The binder covers a largely nonpolar patch on a lipoyl-binding domain-containing protein from Thermodesulfobacteriota. Strands and loops of the target present methionines, prolines, an isoleucine and a leucine here, while an arginine and asparagines offer polar partners.

Target sequence: MKSEIISPMPGIVVDVLVNKGDSVLAGQDAVIIESMKMENPLRAPADGTVADVLVAKNDNVAMNQVLVIIN

Starting minibinder, 77 residues: SLSEEEVRRVEEEIREVLREIYREVGILVTDEQIEMPIRFAREAPREFVEGMRELLKKVSEEKQRRFYELVEEHMRQ

Predicted structure:
Amino acid sequence: MKSEIISPMPGIVVDVLVNKGDSVLAGQDAVIIESMKMENPLRAPADGTVADVLVAKNDNVAMNQVLVIIN
Amino acid sequence: SLSEEEVRRVEEEIREVLREIYREVGILVTDEQIEMPIRFAREAPREFVEGMRELLKKVSEEKQRRFYELVEEHMRQ
Repeated sequence: MKSEIISPMPGIVVDVLVNKGDSVLAGQDAVIIESMKMENPLRAPADGTVADVLVAKNDNVAMNQVLVIIN
Repeated sequence: SLSEEEVRRVEEEIREVLREIYREVGILVTDEQIEMPIRFAREAPREFVEGMRELLKKVSEEKQRRFYELVEEHMRQ
């Protein structure tokens, strides 16, 4: 079962904390975005393995854009 | 303009429709994750509506209408 980490608002990627192949736990920080003058950690919604990382530091991201795919 | 109580009610309804939209498109969200779009809607409502446009194309027309009606009501504050 696939899950995704999405950006809940437009912003800029401050850091990417996971790599393809990593195991992650639900609630684990995976990407940090800056939005509305705040750094916002975006967390894995479920346990799994990172199947793909679709963004890099300094990328602009849109609301609801998929950033990380977790299997 | 809306009272504090009316704003709280409208935001709760927006929270619920967002959960339904995310569920329909297959995006898992937690209660914590829903609070960021709500803050976005409060602080930058026009940008929030624009940001939701692409996702809304993937859900029923009924949910689209409900979303826009709620956000329009919210923006009247």

All structures and binding effects described here are computed, and none is measured.

At the start, the binder's second helix lays Met36 and Phe40 across the target's Pro8, Met9 and Pro10, and its third helix meets target Met63 and Asn64. Each design makes one or two swaps in the baseline, the best binder so far. Both chains have a Met36, so take care to tell them apart.

## Design 1: Glu32Ile

What happens when Glu32Ile removes a charge from the second helix? The predicted effect is neutral, and the baseline stays. Glu32 forms a salt bridge with target Arg43, whereas isoleucine finds no lasting partner. The bridge seems to add little, perhaps because water competes for both charges.

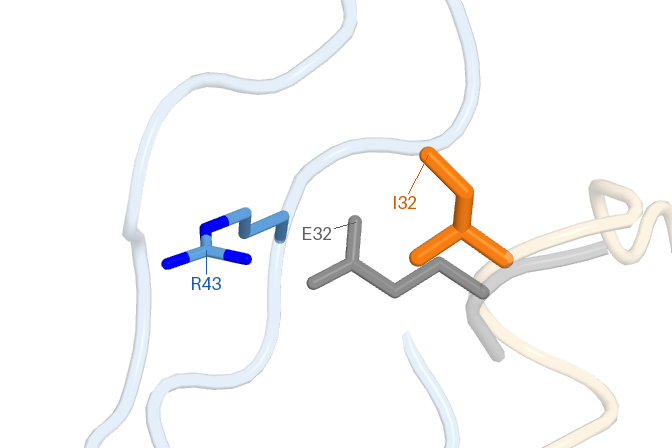
Glu32Ile beside target Arg43, with the old side chain gray, the new one orange and target residues blue. In every panel, a dashed line is a polar contact in that particular model; the text counts only contacts that most of the models share.

## Design 2: Phe40Gly

How does the binder respond to Phe40Gly, further along that helix? The swap is computed to be strongly unfavorable and is dropped. The ring lies against target Met9, Pro10, Met36 and Met63, and with glycine the binder cannot be placed reliably. Removing the side chain probably empties a hydrophobic site and may also loosen the helix.

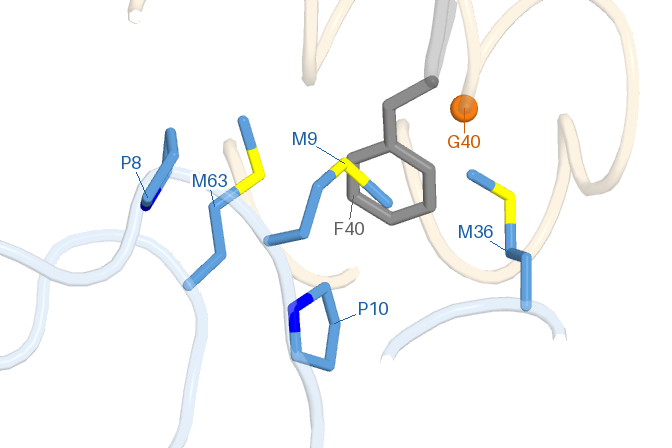
Phe40Gly among target Pro8, Met9, Pro10, Met36 and Met63.

## Design 3: Met52Ser

What does Met52Ser do on the third helix? Its predicted effect is negative, so the baseline is unchanged. Met52 rests against target Met63, while the serine variant's binding geometry is uncertain. Serine may be too short to keep that contact or make another in its place.

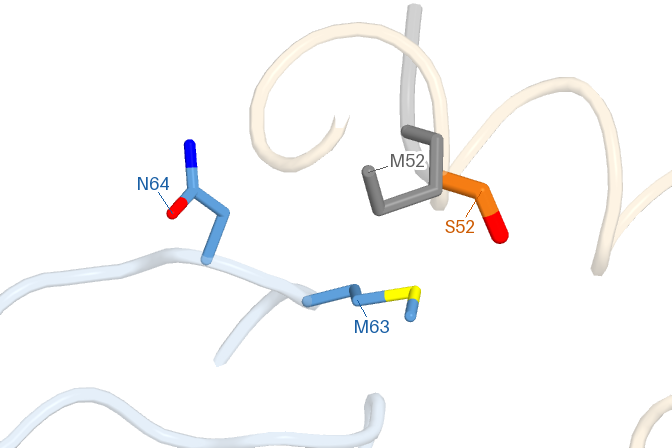
Met52Ser near target Met63 and Asn64.

## Design 4: Ile27Leu and Leu55Ala

What follows from pairing Ile27Leu, in a loop, with Leu55Ala, in the third helix? The pair is computed to be unfavorable and is set aside. Ile27 touches target Ile6 and Leu55 touches target Asn64, but no dependable arrangement emerges after the swaps. Altered branching at 27, lost bulk at 55 or both could be responsible.

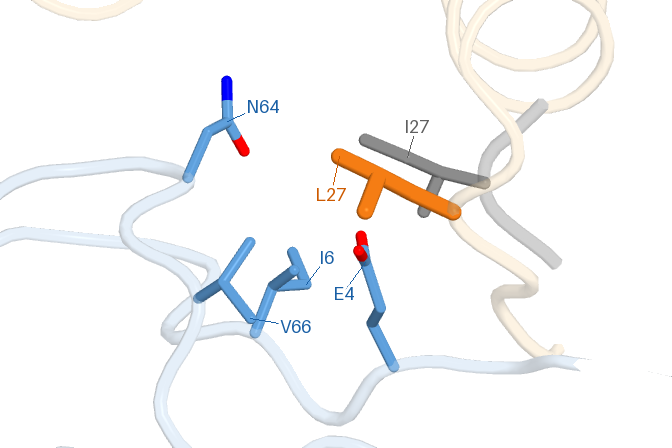
Ile27Leu with target Glu4, Ile6, Asn64 and Val66.

## Design 5: Met36Tyr and Leu55Gln

How do Met36Tyr and Leu55Gln fare together? The predicted effect is negative, and neither is kept. Binder Met36 fits among target Pro8, Met9, Asn40 and Leu42, and Leu55 meets target Asn64. The new contacts are too uncertain to describe. A rigid ring may fit poorly where flexible methionine sits, but the glutamine could equally be the cause.

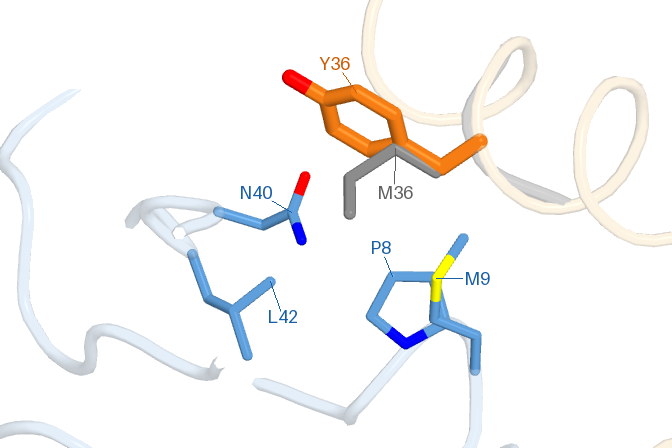
Met36Tyr, overlaid on the earlier design's pose, with target Pro8, Met9, Asn40 and Leu42.

## Design 6: Gln33Met and Met52Asn

What if the second helix takes Gln33Met while the third takes Met52Asn? The combination is computed to be favorable, and both swaps enter the baseline. Gln33 hydrogen-bonds to the backbone of target Arg43, a residue that Met33 only grazes. Position 52 trades contact with target Met63 for a hydrogen bond to target Asn64.

Elsewhere, the backbone of binder Gly51 gains a hydrogen bond to that same asparagine, binder Tyr22 loses its own, and binder Arg39 leaves target Met38. The new bonds may outweigh the losses, though neither swap can be credited alone.

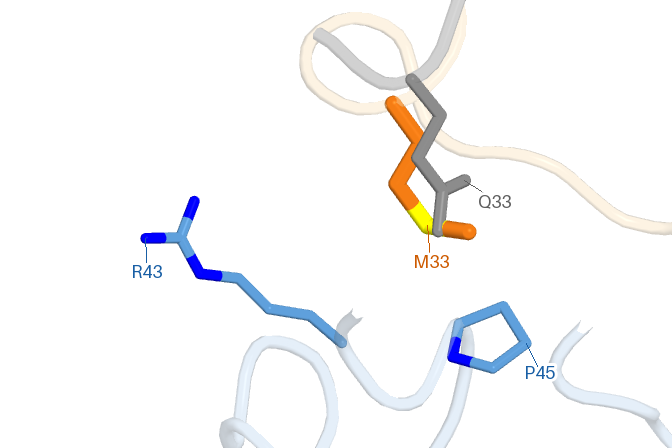
Gln33Met beside target Arg43 and Pro45.

## Design 7: Phe40Lys

What comes of Phe40Lys, which supplies a long, charged side chain? The predicted effect is strongly negative, and phenylalanine stays. Its contacts with target Pro10 and the surrounding methionines give way to a poorly defined complex. Burying lysine's charge among these nonpolar groups is probably costly.

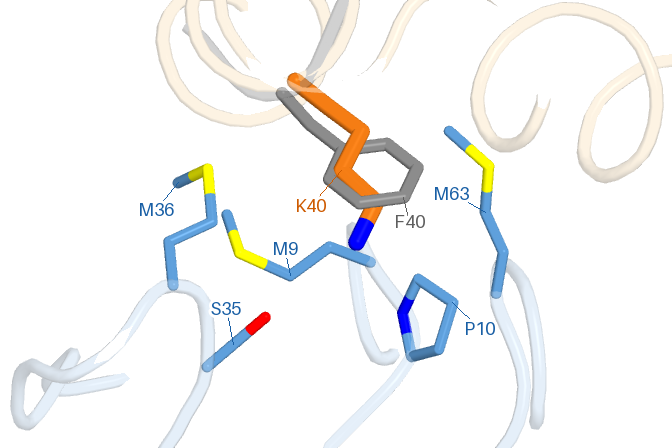
Phe40Lys, overlaid on the earlier design's pose, with target Met9, Pro10, Ser35, Met36 and Met63.

## Design 8: Phe48Leu

How does Phe48Leu play out on the third helix? It is computed to be unfavorable and is discarded. Both side chains touch target Met63, so the contacts alone do not explain the result. A broad aromatic face may suit the sulfur-bearing methionine better than leucine does.

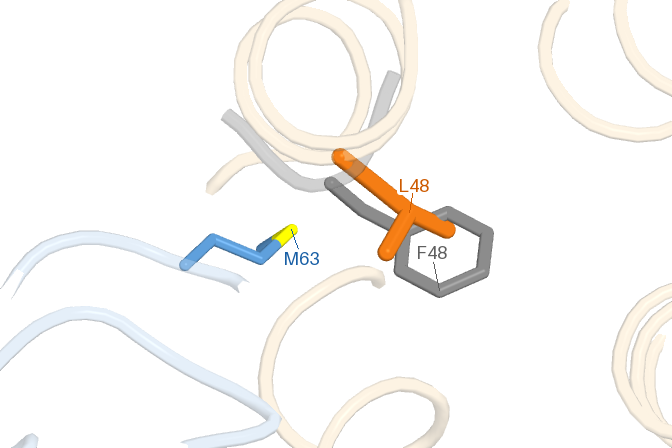
Phe48Leu next to target Met63.

## Design 9: Glu43Phe

What is the effect of Glu43Phe on the second helix? The swap is computed to be favorable and joins the baseline. Glutamate and phenylalanine both lie against target Met36, so the partner is the same while the chemistry differs. A nonpolar ring plausibly covers methionine better than a side chain whose carboxylate prefers water.

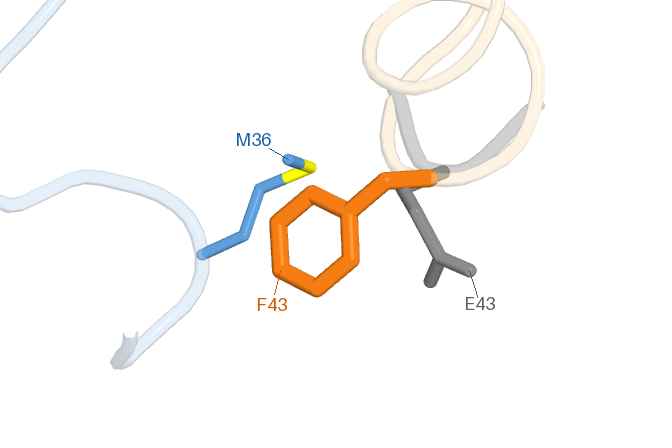
Glu43Phe next to target Met36.

## Design 10: Pro37Ser

Where does Pro37Ser, within the second helix, lead? The predicted effect is positive, and serine is carried forward. Proline sits against target Pro8, which serine hardly reaches. Meanwhile, binder Tyr22 gains contact with target Ile6 and recovers its hydrogen bond to target Asn64, and binder Met33 exchanges target Pro45 for Ile6. Proline lacks the backbone hydrogen that helices use for bonding, so replacing it may let the binder settle more comfortably.

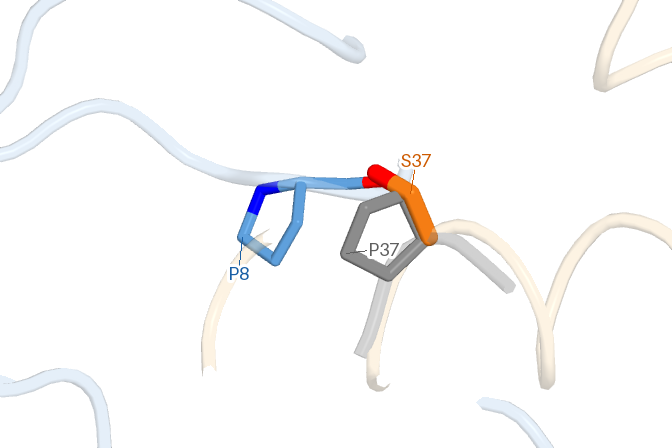
Pro37Ser beside target Pro8.

## Design 11: Phe43Gln

How does an uncharged polar residue perform in Phe43Gln? The predicted effect is negative, so the baseline keeps Phe43. Glutamine still touches target Met36, but binder Arg39 no longer does. Since glutamate also trails phenylalanine, the ring's advantage seems to involve nonpolar surface as well as any removal of charge.

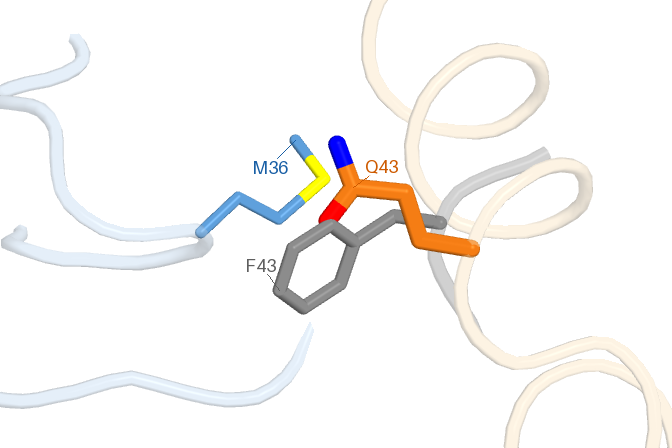
Phe43Gln with target Met36.

## Design 12: Leu55Phe

What does the extra bulk of Leu55Phe bring? The swap is computed to be neutral, and leucine remains. Either side chain leans on target Asn64, and binder Tyr22 now packs against that residue too. More nonpolar surface apparently offers little beside this polar amide.

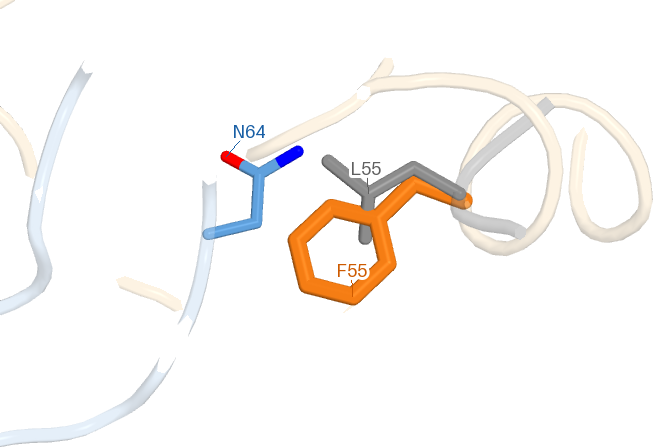
Leu55Phe near target Asn64.

## Design 13: Glu32Arg

What happens when Glu32Arg reverses a charge? The predicted effect is again neutral, leaving Glu32 in place. Arginine keeps contact with target Arg43 but replaces the salt bridge with neighboring positive charges, and it adds a hydrogen bond to the backbone of target Pro41. These changes may offset each other, although the isoleucine result suggests that the position is simply tolerant.

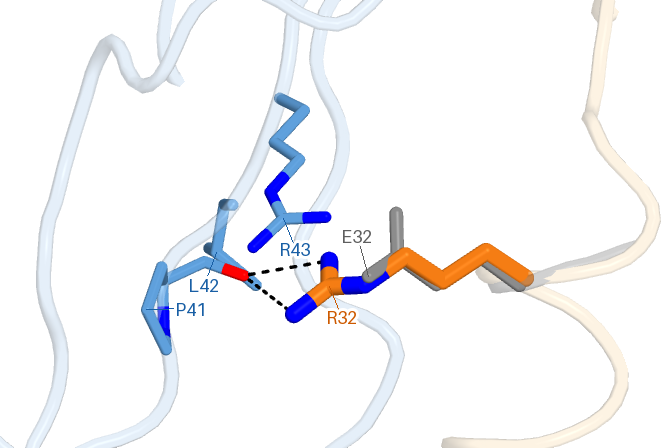
Glu32Arg with target Pro41, Leu42 and Arg43.

## Design 14: Phe40Leu

How does Phe40Leu, a smaller hydrophobic side chain, compare with the baseline? It is computed to be unfavorable and is not adopted. Leucine retains target Met9, Pro10 and Met63 but misses target Met36, which binder Arg39 also loses. Binder Asn52 gains contact with target Met63. Leucine appears to have suitable chemistry but too little reach to span the site.

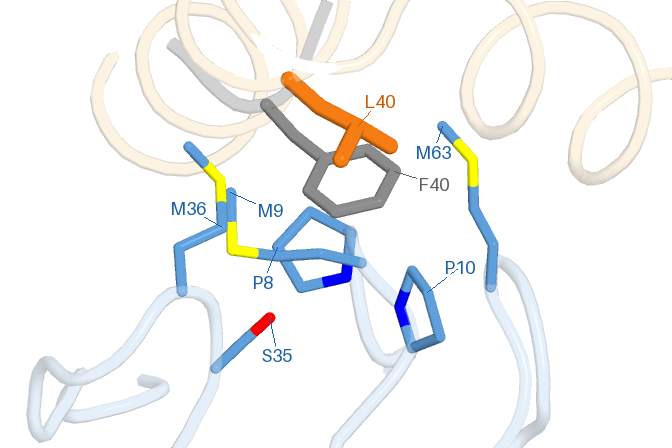
Phe40Leu among target Pro8, Met9, Pro10, Ser35, Met36 and Met63.

## Design 15: Phe40Asp

And what of Phe40Asp, which brings a negative charge? This swap is computed to be strongly unfavorable, and the baseline holds. The ring's packing against target Pro10 and the methionines is gone, and no trustworthy placement is found. Aspartate is both short and charged, so it probably combines poor filling with the cost of shedding water.

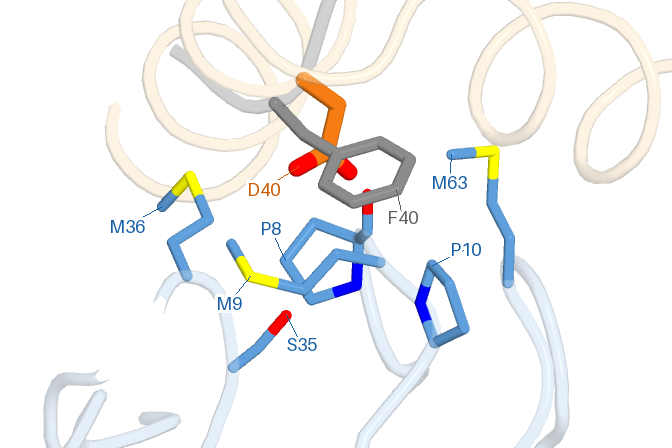
Phe40Asp, overlaid on the earlier design's pose, with target Pro8, Met9, Pro10, Ser35, Met36 and Met63.

## Design 16: Ser37Leu

What results from enlarging position 37 with Ser37Leu? The predicted effect is positive, and this design becomes the baseline. Serine only brushes target Pro8, whereas leucine packs against it. Leucine may combine the nonpolar contact that proline offers with a backbone well suited to a helix.

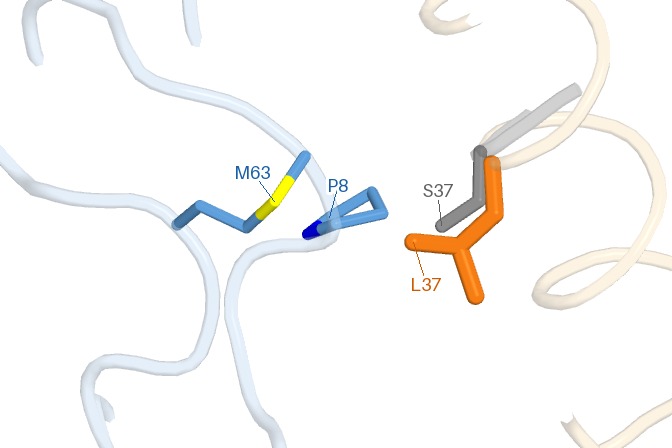
Ser37Leu near target Pro8 and Met63.

## Design 17: Tyr22Trp

What does Tyr22Trp, an exchange of aromatics on the first helix, do? Its predicted effect is strongly negative, and tyrosine is retained. Both rings touch target Ile6, but only tyrosine hydrogen-bonds to target Asn64. That loss may be only part of the cause, since design 6 is computed to be favorable despite losing the same bond. The larger ring may also be hard to accommodate.

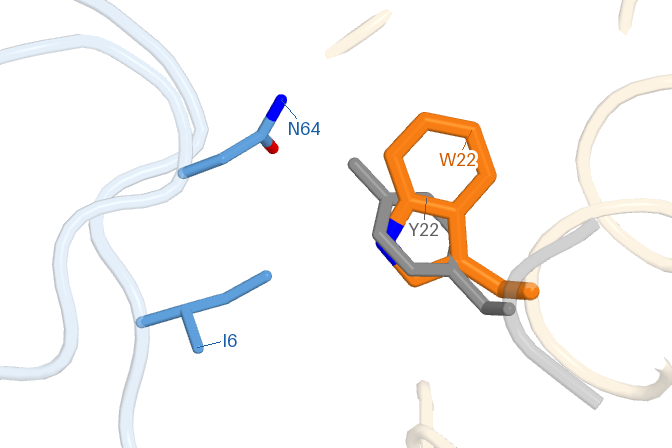
Tyr22Trp with target Ile6 and Asn64.

## What this target wants

The best binder overall is design 16, which carries Gln33Met, Pro37Leu, Glu43Phe and Met52Asn. Their combined predicted effect relative to the start is strongly positive, and the interface is modelled with confidence.

Final sequence: SLSEEEVRRVEEEIREVLREIYREVGILVTDEMIEMLIRFARFAPREFVEGNRELLKKVSEEKQRRFYELVEEHMRQ

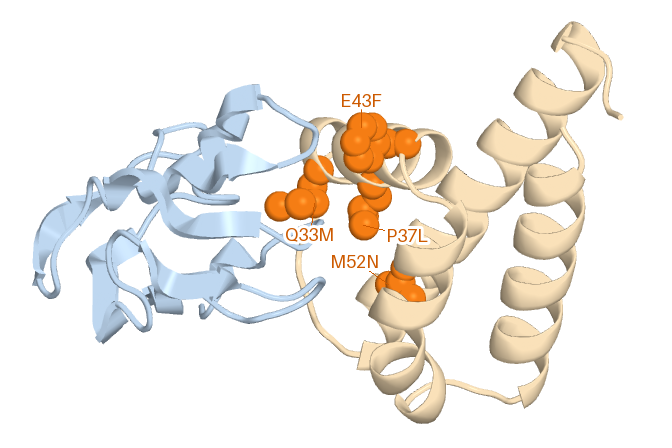
The final complex, with the target pale blue, the binder pale orange and the side chains that differ from the start as orange spheres.

The predictions favor a broad hydrophobic face on the binder's second helix. At its center, Phe40 spans target Met9, Pro10, Met36 and Met63. Around it, they favor phenylalanine at 43 against target Met36, a helix-friendly leucine at 37 against target Pro8 and, from the third helix, phenylalanine at 48 against target Met63. Binder Ile27, Met33 and Met36 extend the nonpolar contact, though none is varied alone.

On the polar side, the preferred design surrounds target Asn64 with hydrogen bonds from binder Tyr22, Asn52 and the Gly51 backbone, with the caveat that Asn52 arrives together with Met33. Binder position 32 tolerates either charge or isoleucine, and 55 accepts leucine or phenylalanine.

The computed results argue most strongly against glycine or a charge at binder position 40 and tryptophan at 22. They also disfavor leucine at 40 or 48, glutamate or glutamine at 43, proline at 37 and serine at 52.